# Antibody Fv mutants against a MIP18 family-like domain-containing protein

Target sequence: MVTEEKIRAALKECYDPEIPVNIVDLGLIYDIRIDGDNVEVDMTLTAPGCPMHVPMSEDARQKIEAIDGVKSAKVNVVWDPPWSPERLSSDAKKALGFGA

Starting Fv sequence: VH: QVQLVQSGAEVKKPGASVKVSCKASGYDFKKYQTNWVRQAPGQGLEWMGWIKPYYDYADYAQKVQGRVTMTADTSTSTAYMDLRSLRSDDTAVYYCARGNSYQELLGMDVWGQGTTVTVSS VL: DIVMTQTPLSLSVTPGQPASISCKSSQSLLYGDGINYLYWYLQKPGQPPQLLIYEASNRASGVPDRFSGSGSGTDFTLKISRVEAEDVGIYYCMQMDQNPFTFGQGTKVEIK

Modelled complex:
């Protein structure tokens, strides 16, 4: 059965090209929608206009489609609301030296 | 060599504002936190907050939130701390200190020389 | 806020003798990554603070090996194996586990 937990676990294998932290812990995942075997994700980036958004969204899509039971995945890159460091997980804040 | 040089001493009246500068050299200023820590006469150290220019993001101690603004100018590698609505208990030496980057997690490892701010009527 | 409590608050030491300073936090500073977010600073007379120890036990660059830090969780110790005249000043512990970052009250070390 496709679950949000499994989708987040797959997305934790995806990393920002400039910051060595996975995209879940960076707070880049805005929404995960599951309709049976079909998955849709809204994600953002830490810097607007970054040309790496295509490779990053494609990596995320492939990781989700590799989950047993997923028929299709779609990853949308969204820019609103803008990302901010307040979205970092506690682990990411520690790894980046922000304090919790 | 890594260095932080602060602006000179200030004498202010209650209700005024003060803006202290901290010019950095010898490192990639935008990638490091710049912390502000103050020390009232004969007292210990009190952290006020930090700014990280790369994200244009500041984090403040709740005690001073609403009265302080921390900014940075990456073109001059200079951090600023603007403290408003000054009170006599804001009299202190104000230090800037280089904080963490994601590459170096040493805490507050390099400090400026301090700026004395005196608030008296 | 995490309260940092240092003991003693004042210490008078014969040159060449050891010194020990305790720092206790009101909450554990040991995070799930295995790191204690505890730091030691020395403020010599008329100078800004300088970093001695980061992450409880690591000496900062240029700090003599007579300084050592130990402890975990809520109980931390700074030791000076042989106190020298240049070690005079106020020692502070500080936590960077959570906002606000907080310092201990300080321990004044003097030579007698």
């Amino acid at each position: 059965m496709v679950t949000e937990e499994k989708i987040r676990a797959a997305l934790k294998e995806c990393y920002d090209p400039e910051i060595p932290v996975n995209i879940v812990d960076l707070g880049l995942i805005y929404d995960i929608r599951i309709d049976g075997d079909n998955v849709e994700v809204d994600m953002t980036l830490t810097a607007p206009g970054c040309p790496m958004h295509v490779p990053m969204s494609e990596d995320a899509r492939q990781k989700i489609e590799a989950i047993d039971g997923v028929k299709s995945a779609k990853v949308n890159v969204v820019w609103d609301p803008p990302w901010s460091p307040e979205r970092l997980s506690s682990d990411a804040k520690k790894a980046l030296g922000f304090g919790a | 060599q890594v260095q932080l040089v602060q602006s000179g001493a200030e004498v202010k009246k209650p209700g005024a504002s003060v803006k202290v500068s901290c010019k950095a050299s010898g490192y990639d200023f935008k990638k490091y936190q710049t912390n502000w820590v103050r020390q009232a006469p004969g007292q210990g150290l009190e952290w006020m907050g930090w700014i990280k220019p790369y994200y244009d993001y500041a984090d403040y101690a709740q005690k001073v939130q609403g009265r302080v603004t921390m900014t940075a100018d990456t073109s001059t590698s200079t951090a600023y701390m603007d403290l408003r609505s000054l009170r006599s208990d804001d009299t202190a030496v104000y230090y800037c200190a280089r904080g963490n980057s994601y590459q170096e997690l040493l805490g507050m490892d390099v400090w400026g020389q301090g700026t004395t701010v005196t608030v008296s009527s | 806020d995490i309260v940092m409590t240092q003991t003693p608050l004042s210490l008078s030491v014969t040159p060449g003798q050891p010194a020990s300073i305790s720092c206790k936090s009101s909450q554990s500073l040991l995070y799930g990554d295995g790191i204690n977010y505890l730091y030691w600073y020395l403020q010599k007379p008329g100078q800004p603070p300088q970093l001695l120890i980061y992450e409880a036990s690591n000496r900062a660059s240029g700090v003599p090996d007579r300084f050592s830090g130990s402890g975990s969780g809520t109980d931390f110790t700074l030791k000076i194996s042989r106190v020298e005249a240049e070690d005079v000043g106020i020692y502070y512990c500080m936590q960077m586990d959570q906002n606000p970052f907080t310092f201990g009250q300080g321990t004044k070390v003097e030579i007698k």

The site on this MIP18 family-like domain-containing protein comprises the loop around E18, I19 and P20, a nonpolar patch including W83, P85 and F98, a helix bearing D91 and K94, and the tail ending at A100. In the starting design, heavy CDR-H2 covers the patch, CDR-H3 reaches the loop, and the light chain meets the helix and tail.

Binder residues are marked heavy or light, and unmarked residues belong to the target. Numbering is sequential along each chain. Each mutant is compared with the baseline, the best design up to that point. All structures and binding effects, however plausible, are computed rather than measured.

## CDR-L3 at the helix and tail

Light D97→L probably leaves the Fv binding the target less tightly. The aspartate forms a salt bridge with K94, while its backbone hydrogen-bonds to K94 and A100. The mutant cannot be placed reliably on the target, so its contacts are unknown, but leucine's inability to pair with a lysine is a plausible cause.

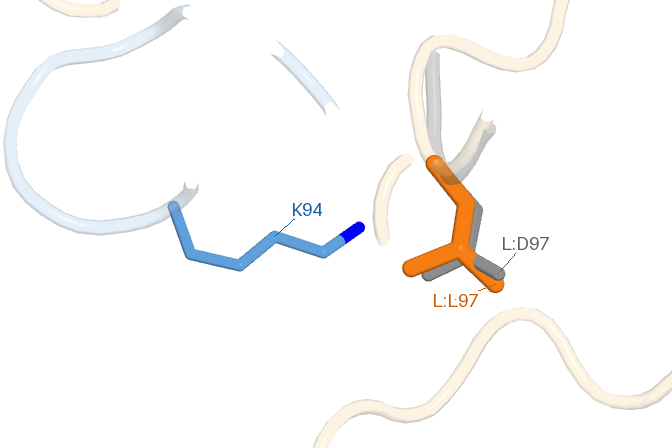
Light D97→L is overlaid on the baseline pose near K94, with the old side chain gray, the new one orange and the target blue. Each close-up shows one of several predicted models, with close polar atoms joined by dashes; the text goes by what most predictions agree on, which may be fewer bonds.

Carrying light Q98→E, the Fv forms an interaction predicted to match that of the baseline. Glutamine and glutamate both only graze A100, so the added charge apparently finds no useful partner. The starting design remains the baseline.

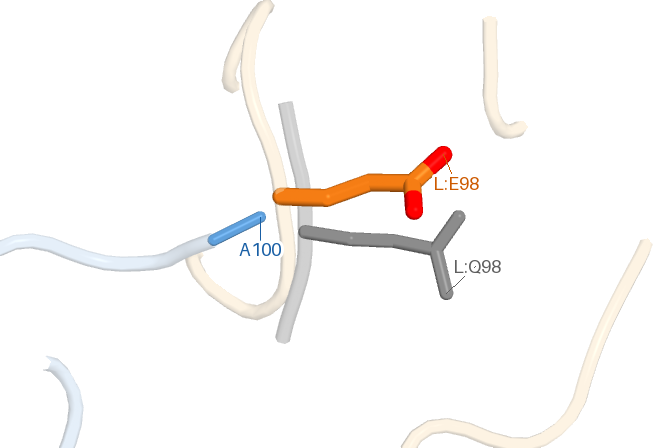
Light Q98→E is shown beside A100.

## CDR-H3, CDR-L1 and the nonpolar patch

For heavy Y102→I/light G32→R, the modelled interface binds better. Heavy Y102 hydrogen-bonds to the E18 backbone and rests against P20 and L96, whereas isoleucine only brushes E18 and L96. Light G32 has no lasting contact, but arginine forms a salt bridge with D91. The charge pair may outweigh the lost contacts, although neither mutation is tested alone. Both are carried forward.

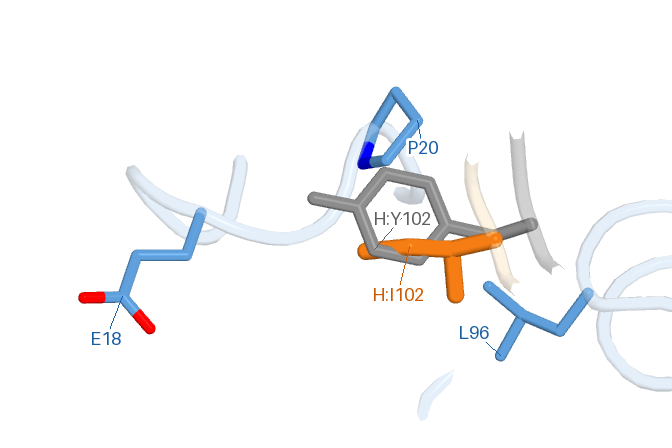
Heavy Y102→I is shown with E18, P20 and L96.

Against this new baseline, heavy Y55→F raises predicted affinity. The tyrosine lies against W83, P85 and F98, and phenylalanine keeps these contacts while adding I19. Removing the hydroxyl presumably lets the ring settle more comfortably among nonpolar side chains. The mutation joins the baseline.

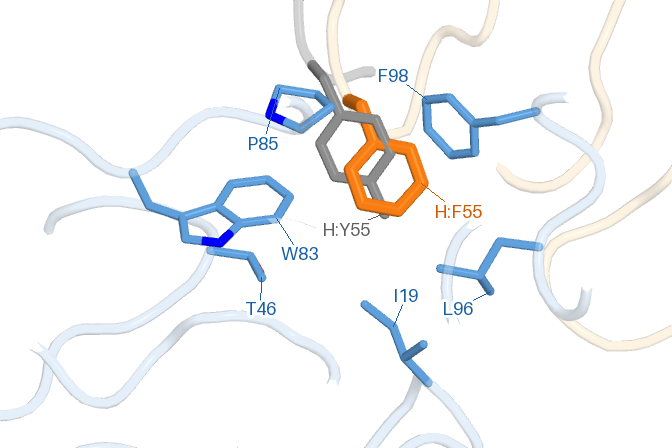
Heavy Y55→F is shown among I19, T46, W83, P85, L96 and F98.

## Around K94 and E18

Per the model, light Y37→Q/D97→I probably lowers affinity by a wide margin. Light Y37 packs against K94, while glutamine makes no stable contact. Light I97 keeps the backbone hydrogen bond to A100 but loses both the salt bridge and the hydrogen bond to K94. Light Y31 also gives up its D91 contacts for a bond to the K94 backbone. The pair seems to disrupt the hold on the helix, though the share of each mutation is unknown, and neither is kept.

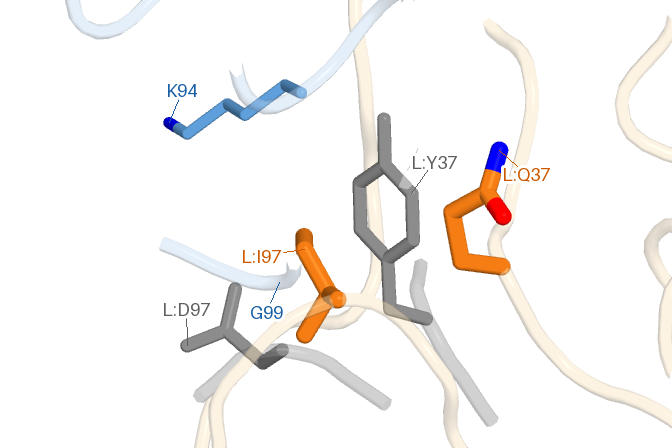
Light Y37→Q/D97→I is shown with K94 and G99.

Heavy Q103→K is expected to leave the Fv binding about as tightly as before. Glutamine skims E18 and P20, and lysine skims only E18. No salt bridge forms, which suggests that placing an opposite charge nearby is not enough. The baseline stands.

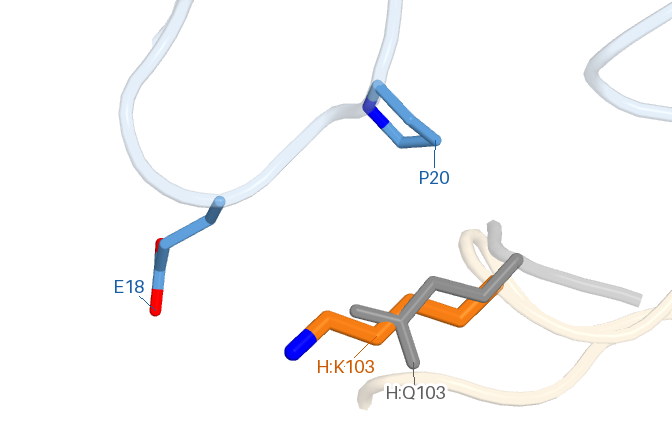
Heavy Q103→K is shown with E18 and P20.

## CDR-L3 beside G99 and A100

With light M96→D, the Fv forms a stronger predicted interaction than the baseline does. Both residues make only marginal contact with G99, so local contacts do not explain the gain. Elsewhere, heavy K31 acquires a salt bridge with E18, which may point to an indirect effect. The mutation is carried forward.

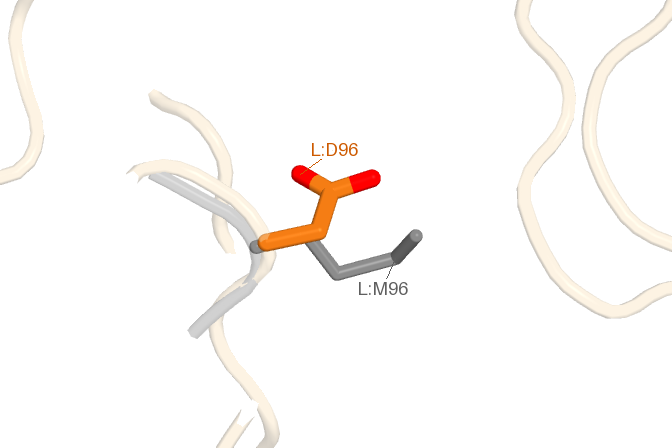
Light M96→D is shown with no target residue close enough to be drawn.

For the light Q98→M mutant, the computed interface binds much as before. Glancing contacts with G99 and A100 reduce to one with A100 alone. As with glutamate, the side chain seems too peripheral to matter, and the baseline keeps glutamine.

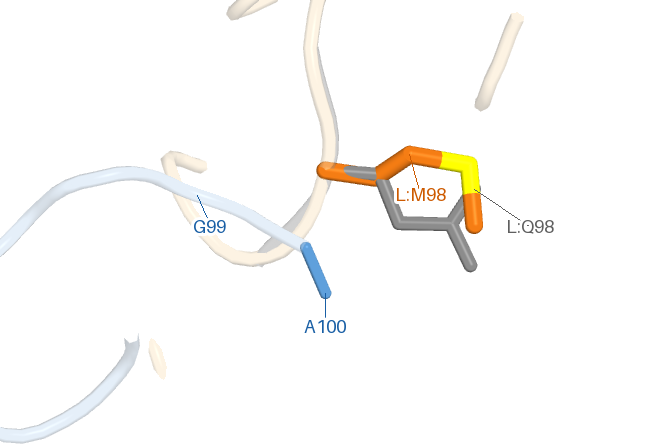
Light Q98→M is shown with G99 and A100.

## CDR-H2 on the nonpolar patch

Relative to the baseline, heavy F55→N sharply lowers predicted affinity. Phenylalanine here nestles against I19, W83, P85, L96 and F98. The mutant yields no trustworthy pose, but a small polar amide is unlikely to cover this surface as either aromatic ring does. Phenylalanine stays.

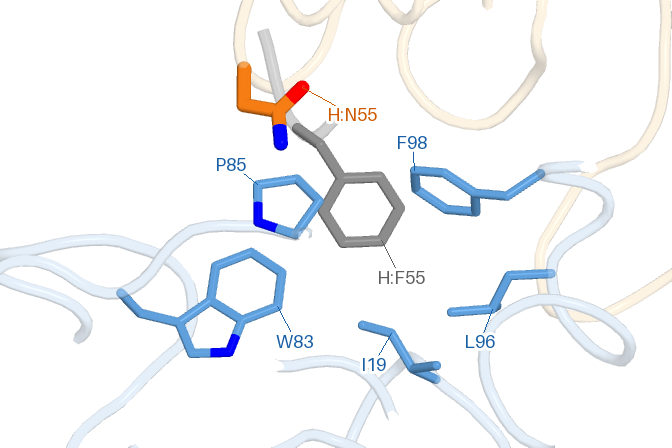
Heavy F55→N is overlaid on the baseline pose with I19, W83, P85, L96 and F98.

## Along the helix from D91 to L96

According to the model, light D33→S probably does not alter affinity. The aspartate's faint contact with K94 disappears with serine, while light Y37 gains a hydrogen bond to the K94 backbone. Unlike light D97, this aspartate has no salt bridge to lose, which may explain the tolerance. The baseline is unchanged.

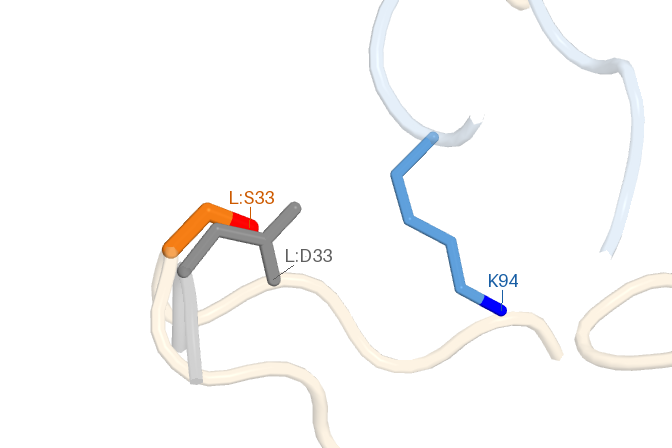
Light D33→S is shown near K94.

Heavy Q33→K/L105→I is predicted to leave the Fv binding far less tightly. Heavy Q33 only brushes L96 and G97, and lysine adds a hydrogen bond to the G97 backbone. Heavy L105 sits against A95 and L96, whereas isoleucine scarcely reaches K94 and A95. Poorer packing by the β-branched side chain, the cost of burying a charge, or both could be responsible. Neither mutation is kept.

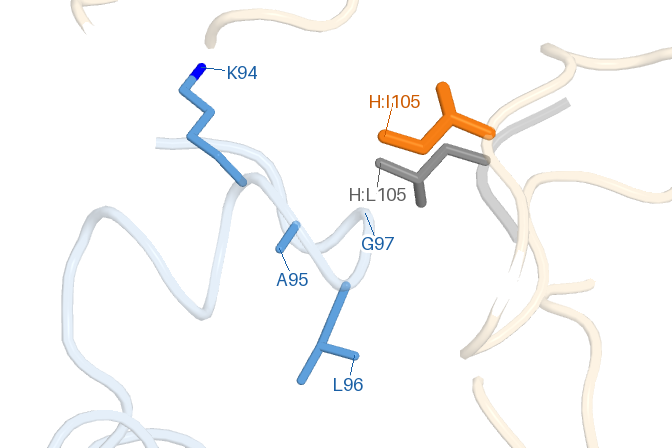
Heavy L105→I is shown with K94, A95, L96 and G97.

Carrying light R32→K, the Fv forms an interaction whose computed strength is close to that of the baseline. Lysine preserves the salt bridge with D91, so either long, positive side chain appears to serve. Arginine remains in place.

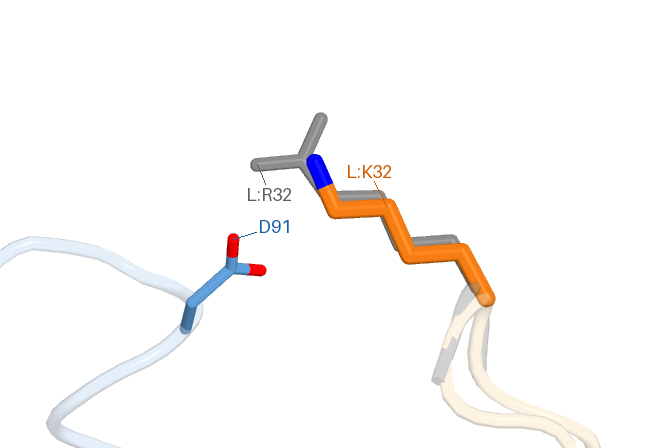
Light R32→K is shown with D91.

## The tail and the E18 loop

For heavy K52→I, the modelled interface binds about equally well. Lysine hydrogen-bonds to the L96 backbone and lies against F98, while isoleucine makes only slight contact with F98. New contacts may compensate: heavy Q33 bonds to the G97 backbone, heavy F55 meets T46, and heavy N100 packs against G97. The baseline retains lysine.

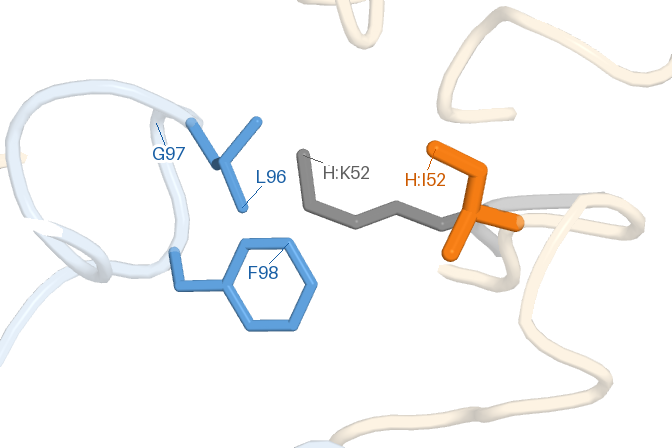
Heavy K52→I is shown with L96, G97 and F98.

Heavy Q103→A/light Q98→M keeps predicted affinity near baseline. In the current baseline, heavy Q103 hydrogen-bonds to the E18 backbone, whereas alanine has no persistent contact. Light M98 again grazes A100 but not G99, and heavy L105 loses its packing against L96. These losses appear tolerable, but the pair is not adopted.

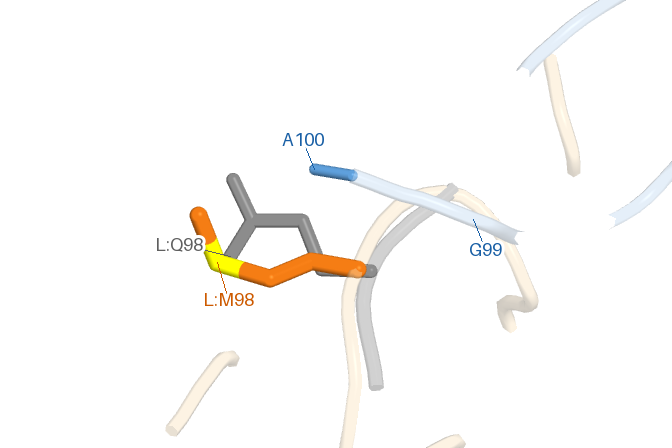
Light Q98→M is shown beside G99 and A100.

Per the model, light F101→Y probably makes little difference to affinity. Phenylalanine lightly touches G97 and G99, and tyrosine only G97. Heavy K52 gains a hydrogen bond to the G97 backbone while heavy L105 stops packing against L96, changes that may offset each other. The baseline keeps phenylalanine.

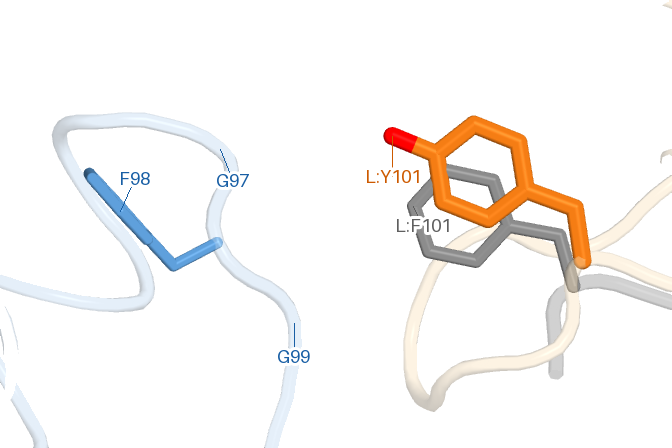
Light F101→Y is shown with G97, F98 and G99.

## The whole interface

The best design carries heavy Y55→F/Y102→I and light G32→R/M96→D. It is predicted to bind far better than the starting Fv, and its interface is modelled with confidence.

Final Fv sequence: VH: QVQLVQSGAEVKKPGASVKVSCKASGYDFKKYQTNWVRQAPGQGLEWMGWIKPYFDYADYAQKVQGRVTMTADTSTSTAYMDLRSLRSDDTAVYYCARGNSIQELLGMDVWGQGTTVTVSS VL: DIVMTQTPLSLSVTPGQPASISCKSSQSLLYRDGINYLYWYLQKPGQPPQLLIYEASNRASGVPDRFSGSGSGTDFTLKISRVEAEDVGIYYCMQDDQNPFTFGQGTKVEIK

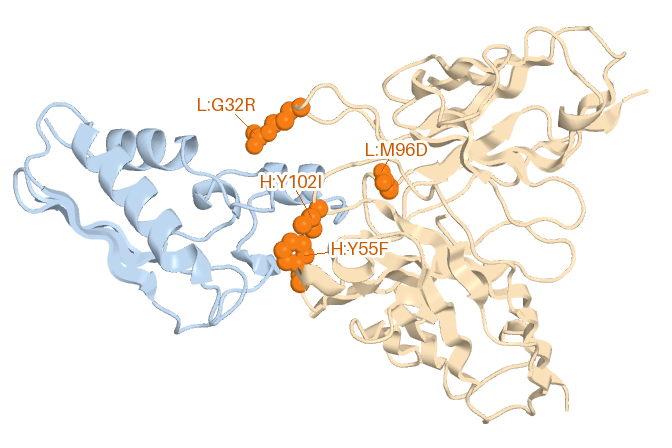
The final complex is shown with the target pale blue, the binder pale orange and the side chains that differ from the start as orange spheres.

On the nonpolar patch, the predictions favor an aromatic ring at heavy position 55, with phenylalanine ahead of tyrosine and asparagine far behind. Heavy W50, Y54 and Y57 add aromatic packing, although they are not varied. At the adjoining loop, heavy K31 and Y54 give E18 polar partners, and heavy I102 packs against E18 and I19 in the final model.

Along the helix, the favored design matches the target's charges, with light D97 facing K94 and arginine or lysine at light position 32 facing D91. Light Y31, light Y37 and heavy L105 supply the surrounding packing. Aspartate is also preferred to methionine at light position 96, for reasons that remain unclear. Light positions 33, 98 and 101 and heavy positions 52 and 103 tolerate the substitutions tried without benefiting.

The predictions argue against a small polar residue at heavy position 55, an aliphatic residue in place of light D97, and the pairs light Y37→Q/D97→I and heavy Q33→K/L105→I. Overall, they favor a binder that covers the patch around F98 with aromatic rings and offers salt-bridge partners to K94, D91 and E18.